# Fitting a nanobody to an acidic helix and its neighboring strand

An exposed glutamate is an awkward thing to cover. Its carboxylate is comfortable in water, and a binder that displaces that water must supply polar partners of its own. This site, on a thioesterase family protein from a Bacteroidales bacterium, combined a glutamate-bearing helix with a neighboring strand where leucines lay among polar and charged residues. A nanobody had to accommodate charge and nonpolar surface side by side.

All structures here were modeled, so every effect on binding is a prediction rather than a measurement.

Target sequence: MKPSLTIDLHLEKKIKSEAKHSAMSYGSGLVDVFSTPAMVAHMEQTCNELLLEHMEETETSVGIEICVKHVKATPIGDYITCKAKITEIVKNKITFSVESYDSKGKIGEGIHKRAIINKELFLQGLKN

Starting nanobody: EVQLVESGGGLVQAGGSLRLSCVASGIIIENNTMAWYRQPPGNERDWVATIVDEGTSYADSVKGRFTVSRDNAKNTLYLQMNSLEPEDTATYYCWDRKNKIWGQGTLVTVSS

Computed backbone of the complex, before any changes:
């Protein structure tokens, strides 16, 4: 973990919602809207990208908790913005607040936790 | 040939402003994660700012004074530096995370 990794670091990440993001494509619904799984994936991507410049070359992060609400439907074709902020750092565990927005306002929010780990040791532990 | 070339450095009085440019060639930087780092004389290279698509992140020491931006049409990354202080004296480097490429740096000297 680098010294530049601090509480209140934040990042926004914008994507265009496409057919691959729909509830129908995930099998999570029967309507062509931006799905909850796609929102969660985008939130995790944003948190991971926030950490990239603050980890050593030998490190990576893994998601360990996601607890969010998806409170508004968004049509496919609209843009989604995720706002991520570091709210807590305890040893190698990083807590984020996450919020997602479409062109009309907030569509979801919650908390995500990631652990920063040694990349090689983690992969080796999975093979045992 | 893949290159990042920084420019716009120089000598400036405290309180002044500079705009640094980083022109990319051989790669397209649109939507890449890009960053500015700086290396003060005799010190390690420190993170300054990151841009991801249109989102930005800043070190506490530069927050509110520096702005990172990108012009995709010119394939160029910018760092607008306002309210410069002598502690901002460093060689400034542009970094492309996707391609793992550093620029050669541009020297900024802030005098009191």

Residues are numbered sequentially along each chain, without an antibody numbering scheme.

In the starting model, the binder's Tyr37, Trp95 and Arg97 converged on Glu53 of the target helix, while its Thr33 hydrogen-bonded to target Glu49. Along the strand, the binder's Val52, Asp53 and Ser57 met the target's Leu11, Lys13 and His10, respectively. Each mutant was compared with its parent, the best design up to that point.

## Leucine in place of Trp95

Predicted affinity was far lower with leucine in place of Trp95 in the binder's CDR3. The tryptophan had donated a hydrogen bond to target Glu53, which leucine's hydrocarbon side chain cannot do. The mutant could not be placed reliably on the target, suggesting that the bond, the broad ring or both mattered.

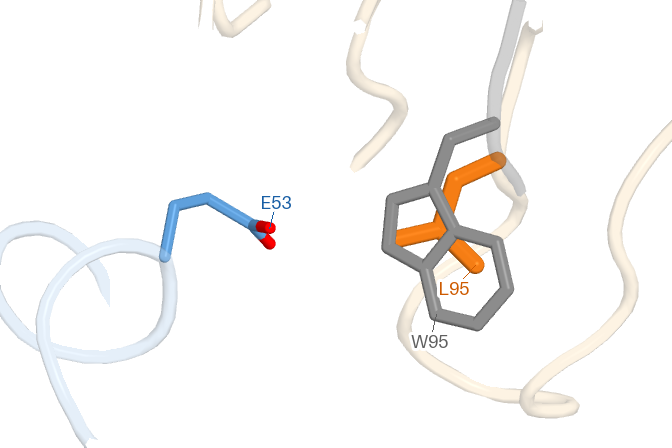
Leucine (orange) in place of Trp95 (gray), with target Glu53 in blue. These views use one predicted model apiece and draw its polar contacts as dashes; the description keeps to bonds found in a majority of the models.

## Valine in place of Thr56

Valine in place of Thr56, in CDR2, was superior by the score and became the new parent. The substitution exchanged a hydroxyl for a methyl group, and both residues only grazed target His10 and Leu11. Elsewhere, binder Thr33 lost its hydrogen bond to target Glu49, and binder Trp47 stopped resting against Glu53. These contacts did not explain the gain.

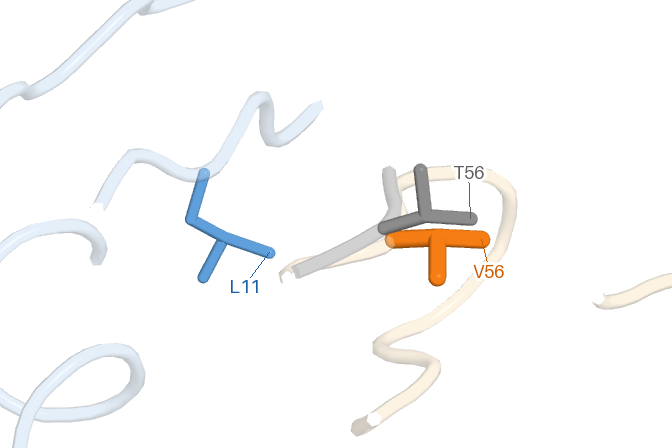
Valine in place of Thr56, near target Leu11.

## Tyrosine in place of Gly55

With tyrosine in place of Gly55 in CDR2, the mutant was far inferior by the score. Glycine had skimmed target Leu11 and Glu12, whereas tyrosine lay against both and against His10, to which it also hydrogen-bonded. However, the salt bridge from binder Asp53 to target Lys13 disappeared. That loss, or the loss of glycine's backbone freedom, may have outweighed the added contact.

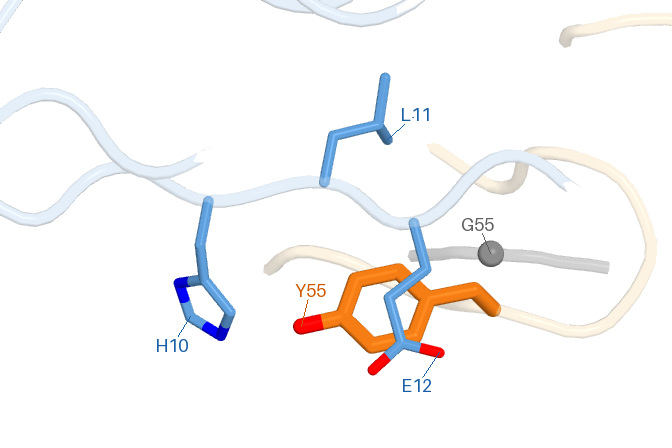
Tyrosine in place of Gly55, with target His10, Leu11 and Glu12.

## Histidine in place of Ser57

Histidine in place of Ser57, also in CDR2, gave much lower predicted affinity. Serine had hydrogen-bonded to the backbone of target His10, and the mutant yielded no trustworthy complex. A serine bonding to backbone must sit close to the strand, probably too close for a ring to fit.

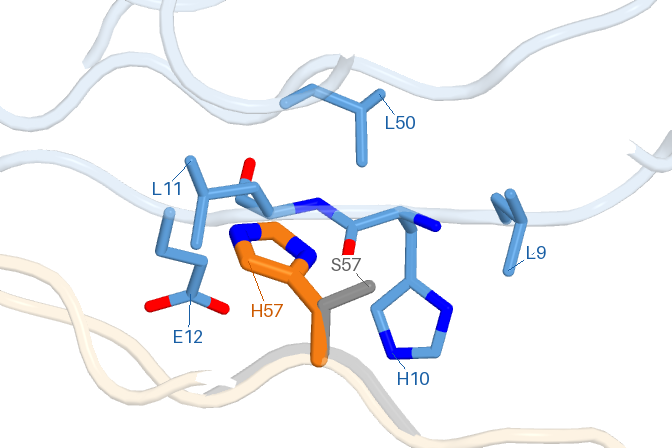
Histidine in place of Ser57, overlaid on the parent's pose beside target Leu9, His10, Leu11, Glu12 and Leu50.

## Histidine in place of Trp95

The CDR3 mutant with histidine in place of Trp95 was far inferior by the score. Where tryptophan had bonded to target Glu53, the model no longer settled on a binding arrangement. Histidine can also donate a hydrogen bond, so tryptophan's reach or bulk probably mattered too.

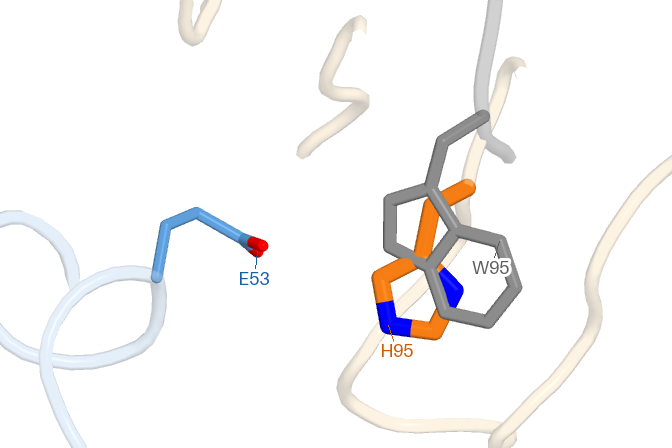
Histidine in place of Trp95, with target Glu53.

## Histidine in place of Arg97

Predicted affinity was essentially unchanged by histidine in place of Arg97 in CDR3, and the parent was kept. Arginine had leaned on target Leu52 and formed a salt bridge with Glu53. Histidine touched both and hydrogen-bonded to the glutamate, apparently a fair exchange for the charged pair.

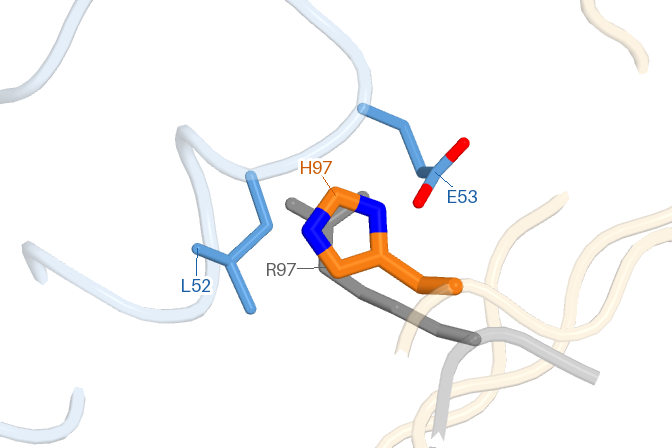
Histidine in place of Arg97, beside target Leu52 and Glu53.

## Phenylalanine in place of Val56

Phenylalanine in place of Val56 lowered predicted affinity. Like valine, this CDR2 ring only brushed target His10 and Leu11, adding a faint touch on Glu12, while binder Trp47 regained contact with target Glu53. The contacts offered no clear cause, though the large ring may have found little surface to bury itself against.

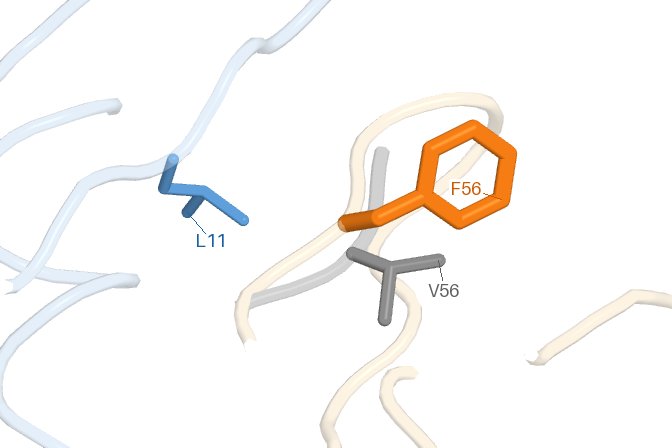
Phenylalanine in place of Val56, near target Leu11.

## Threonine in place of Arg97

Threonine in place of Arg97 proved far inferior by the score. The CDR3 arginine had spanned target Leu52 and Glu53, but the mutant had no dependable bound structure. Since histidine had been tolerated, threonine was plausibly too short to reach these partners.

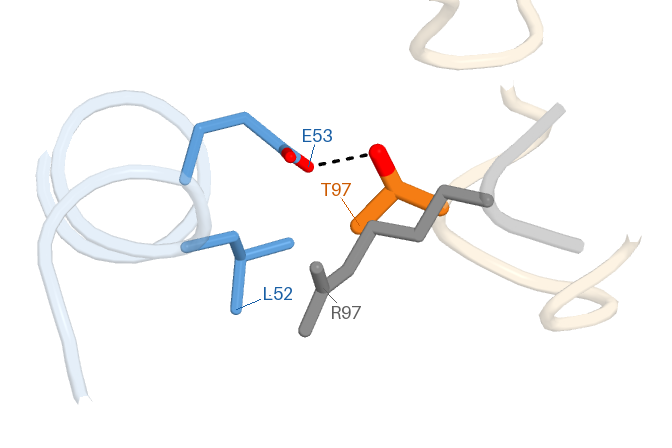
Threonine in place of Arg97, with target Leu52 and Glu53.

## Arginine in place of Thr50

Much lower predicted affinity followed from arginine in place of Thr50 in CDR2. Threonine had sat against target Glu53, and with arginine the nanobody's placement became uncertain. A positive charge can complement a glutamate, but this one was already surrounded by binder side chains, likely leaving too little room.

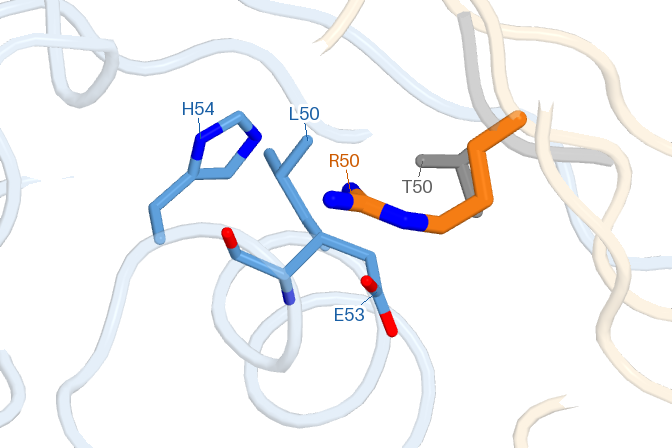
Arginine in place of Thr50, overlaid on the parent's pose with target Leu50, Glu53 and His54.

## Tyrosine in place of Ser57

By the score, tyrosine in place of Ser57 was far inferior to the parent. Serine's bond to the target His10 backbone gave way to a complex that could not be modeled with confidence. Tyrosine also carries a hydroxyl, but at the end of a rigid ring, presumably too far out to do the same job.

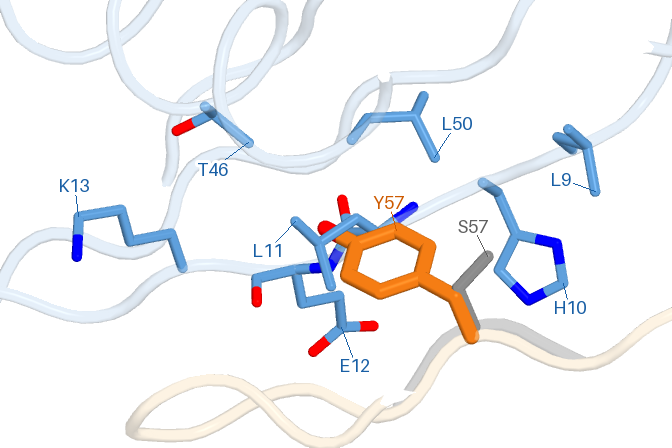
Tyrosine in place of Ser57, overlaid on the parent's pose with target Leu9 through Lys13, Thr46 and Leu50.

## Alanine in place of Val52

Alanine in place of Val52, in CDR2, sharply lowered predicted affinity. In the parent, valine had nestled against Leu11 on the target strand and Glu49 on the helix. No convincing complex emerged with alanine, which may have been too small to fill the space between them.

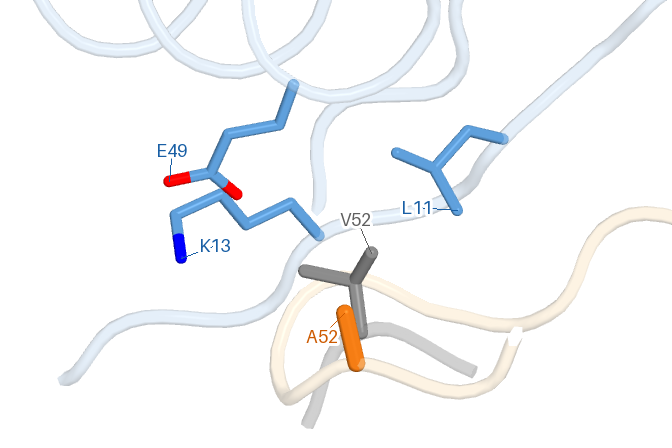
Alanine in place of Val52, overlaid on the parent's pose with target Leu11, Lys13 and Glu49.

## Histidine in place of Thr33

Predicted affinity was higher with histidine in place of Thr33 in CDR1, and this substitution joined Val56 in the parent. Threonine had by then no persistent target contact. Histidine hydrogen-bonded to target Glu49 and Glu53 and pressed against both, as well as Leu52. Meanwhile, binder Trp47 regained its packing with Glu53 and binder Thr50 lost its own. Engaging the helix from an idle position probably supplied the gain.

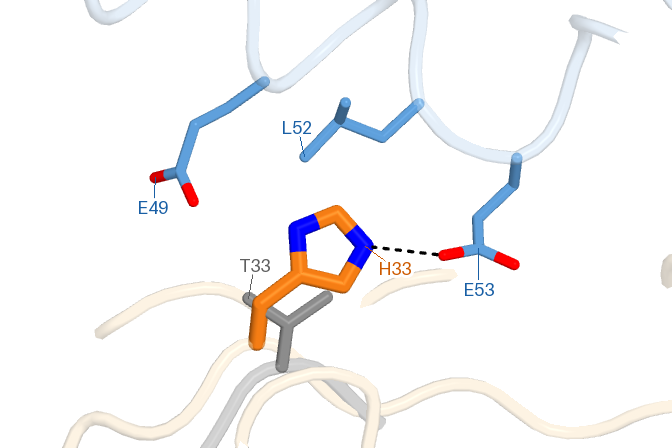
Histidine in place of Thr33, with target Glu49, Leu52 and Glu53.

## Tyrosine in place of Ser57, alongside His33

In the new parent, tyrosine in place of Ser57 again gave far lower predicted affinity. Serine had still been bonded to the target His10 backbone, and the mutant again lacked a reliable placement. The added helix contacts apparently could not compensate for disruption at the strand.

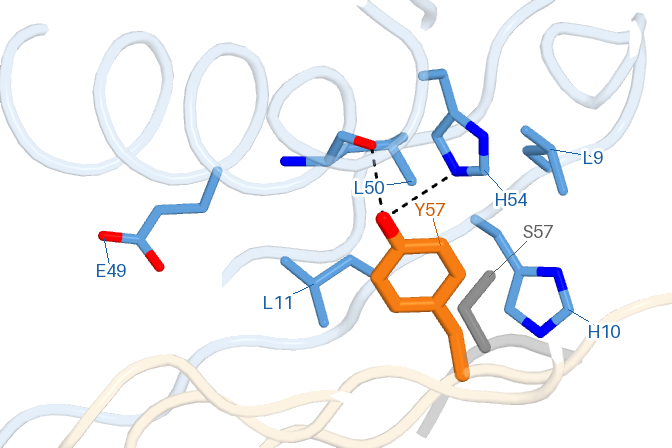
Tyrosine in place of Ser57, with target Leu9, His10, Leu11, Glu49, Leu50 and His54.

## Leucine in place of Val56

Leucine in place of Val56 came out about level by the score, so valine stayed. Either CDR2 side chain made only glancing contact with target His10 and Leu11, although the mutant lost the packing between binder Val52 and Leu11. This peripheral position seemed to accept a somewhat larger aliphatic group without benefit.

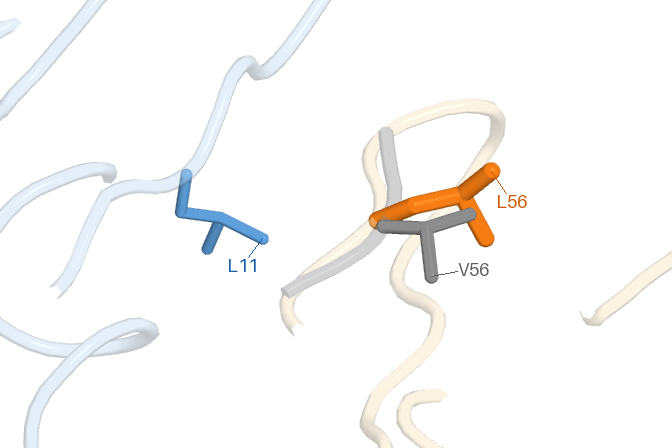
Leucine in place of Val56, near target Leu11.

## Aspartate in place of Val52

Aspartate in place of Val52 left the mutant far inferior by the score. Valine had fitted against target Leu11 and Glu49, whereas aspartate produced no credible bound model. A carboxylate would be a poor partner for the leucine and would likely repel the glutamate. Together with the alanine result, this pointed to a need for nonpolar bulk.

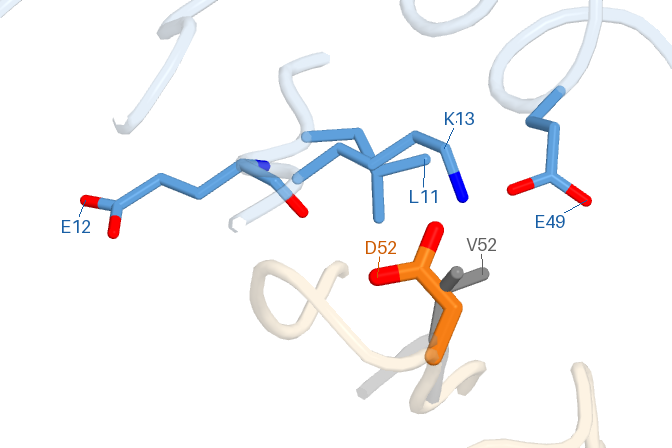
Aspartate in place of Val52, overlaid on the parent's pose with target Leu11, Glu12, Lys13 and Glu49.

## Isoleucine in place of Thr50

The mutant carrying isoleucine in place of Thr50 had lower predicted affinity. In this parent, the CDR2 threonine scarcely reached target Glu53, while isoleucine packed against both Glu53 and Leu11. The extra contact may have come at the cost of crowding a carboxylate without offering it a polar partner.

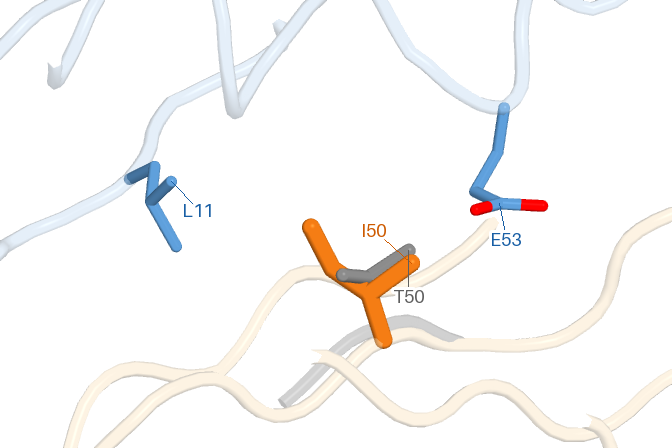
Isoleucine in place of Thr50, with target Leu11 and Glu53.

## Arginine in place of Ser57

Arginine in place of Ser57 was inferior by a wide margin in the score. It replaced the serine bonded to the target His10 backbone, and the binding geometry became uncertain. A flexible side chain thus fared as poorly as the rings, consistent with tight space beside the strand.

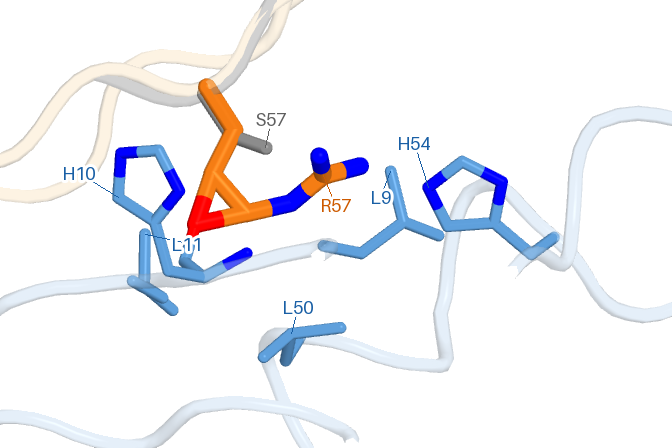
Arginine in place of Ser57, with target Leu9, His10, Leu11, Leu50 and His54.

## Isoleucine in place of His33

Isoleucine in place of His33 gave higher predicted affinity and was carried forward. This CDR1 residue kept only the packing against target Glu49, giving up histidine's hydrogen bonds and its contact with Leu52 and Glu53. Elsewhere, binder Lys100 formed a salt bridge with target Glu57, and binder Thr50 returned to Glu53 as Trp47 withdrew. The gain may have come from this wider resettling, or from no longer having to strip water from a polar ring.

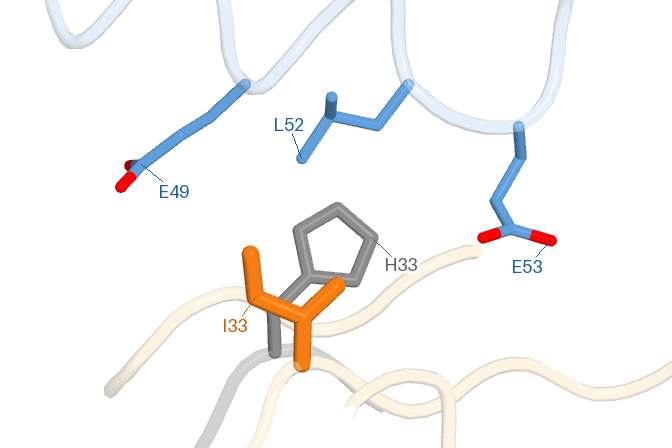
Isoleucine in place of His33, with target Glu49, Leu52 and Glu53.

## Isoleucine at 33 and valine at 56

The best design overall carried isoleucine in place of Thr33 and valine in place of Thr56. Its predicted affinity was far higher than the starting nanobody's, and its interface was modeled with confidence.

Final sequence: EVQLVESGGGLVQAGGSLRLSCVASGIIIENNIMAWYRQPPGNERDWVATIVDEGVSYADSVKGRFTVSRDNAKNTLYLQMNSLEPEDTATYYCWDRKNKIWGQGTLVTVSS

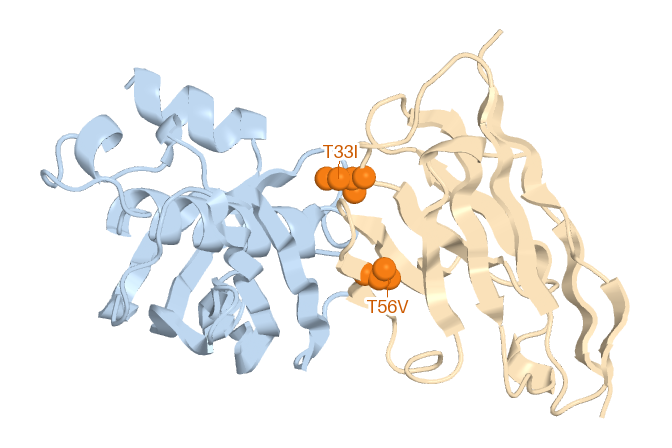
The final complex, with the target in pale blue, the binder in pale orange and the substituted Ile33 and Val56 side chains as orange spheres.

## What this target wants from a binder

At the helix, the predictions favored surrounding target Glu53 with polar partners that could reach it: the binder's Tyr37, Trp95 and Arg97, with small Ala35 and Thr50 packed alongside. Histidine could stand in for Arg97, but not for Trp95. At binder position 33, isoleucine against Glu49 was preferred even to a hydrogen-bonding histidine, and came with a salt bridge from Lys100 to target Glu57.

At the strand, they favored a compact serine at binder position 57 for the His10 backbone, nonpolar valine at 52 against Leu11, and a modest aliphatic residue at 56. Binder Asp53 paired with target Lys13, while framework Trp47 covered target Ser4, Leu9 and His54 and framework Lys63 met His10, though none of these was substituted.

The changes to avoid, by these predictions, were bulky side chains at binder positions 50, 55 and 57, an aromatic ring at 56, a smaller or acidic residue at 52, a smaller one at 95 and a short one at 97. Extra contact alone was a poor guide, and the favored designs kept the close fit at the strand and the polar partners of target Glu53.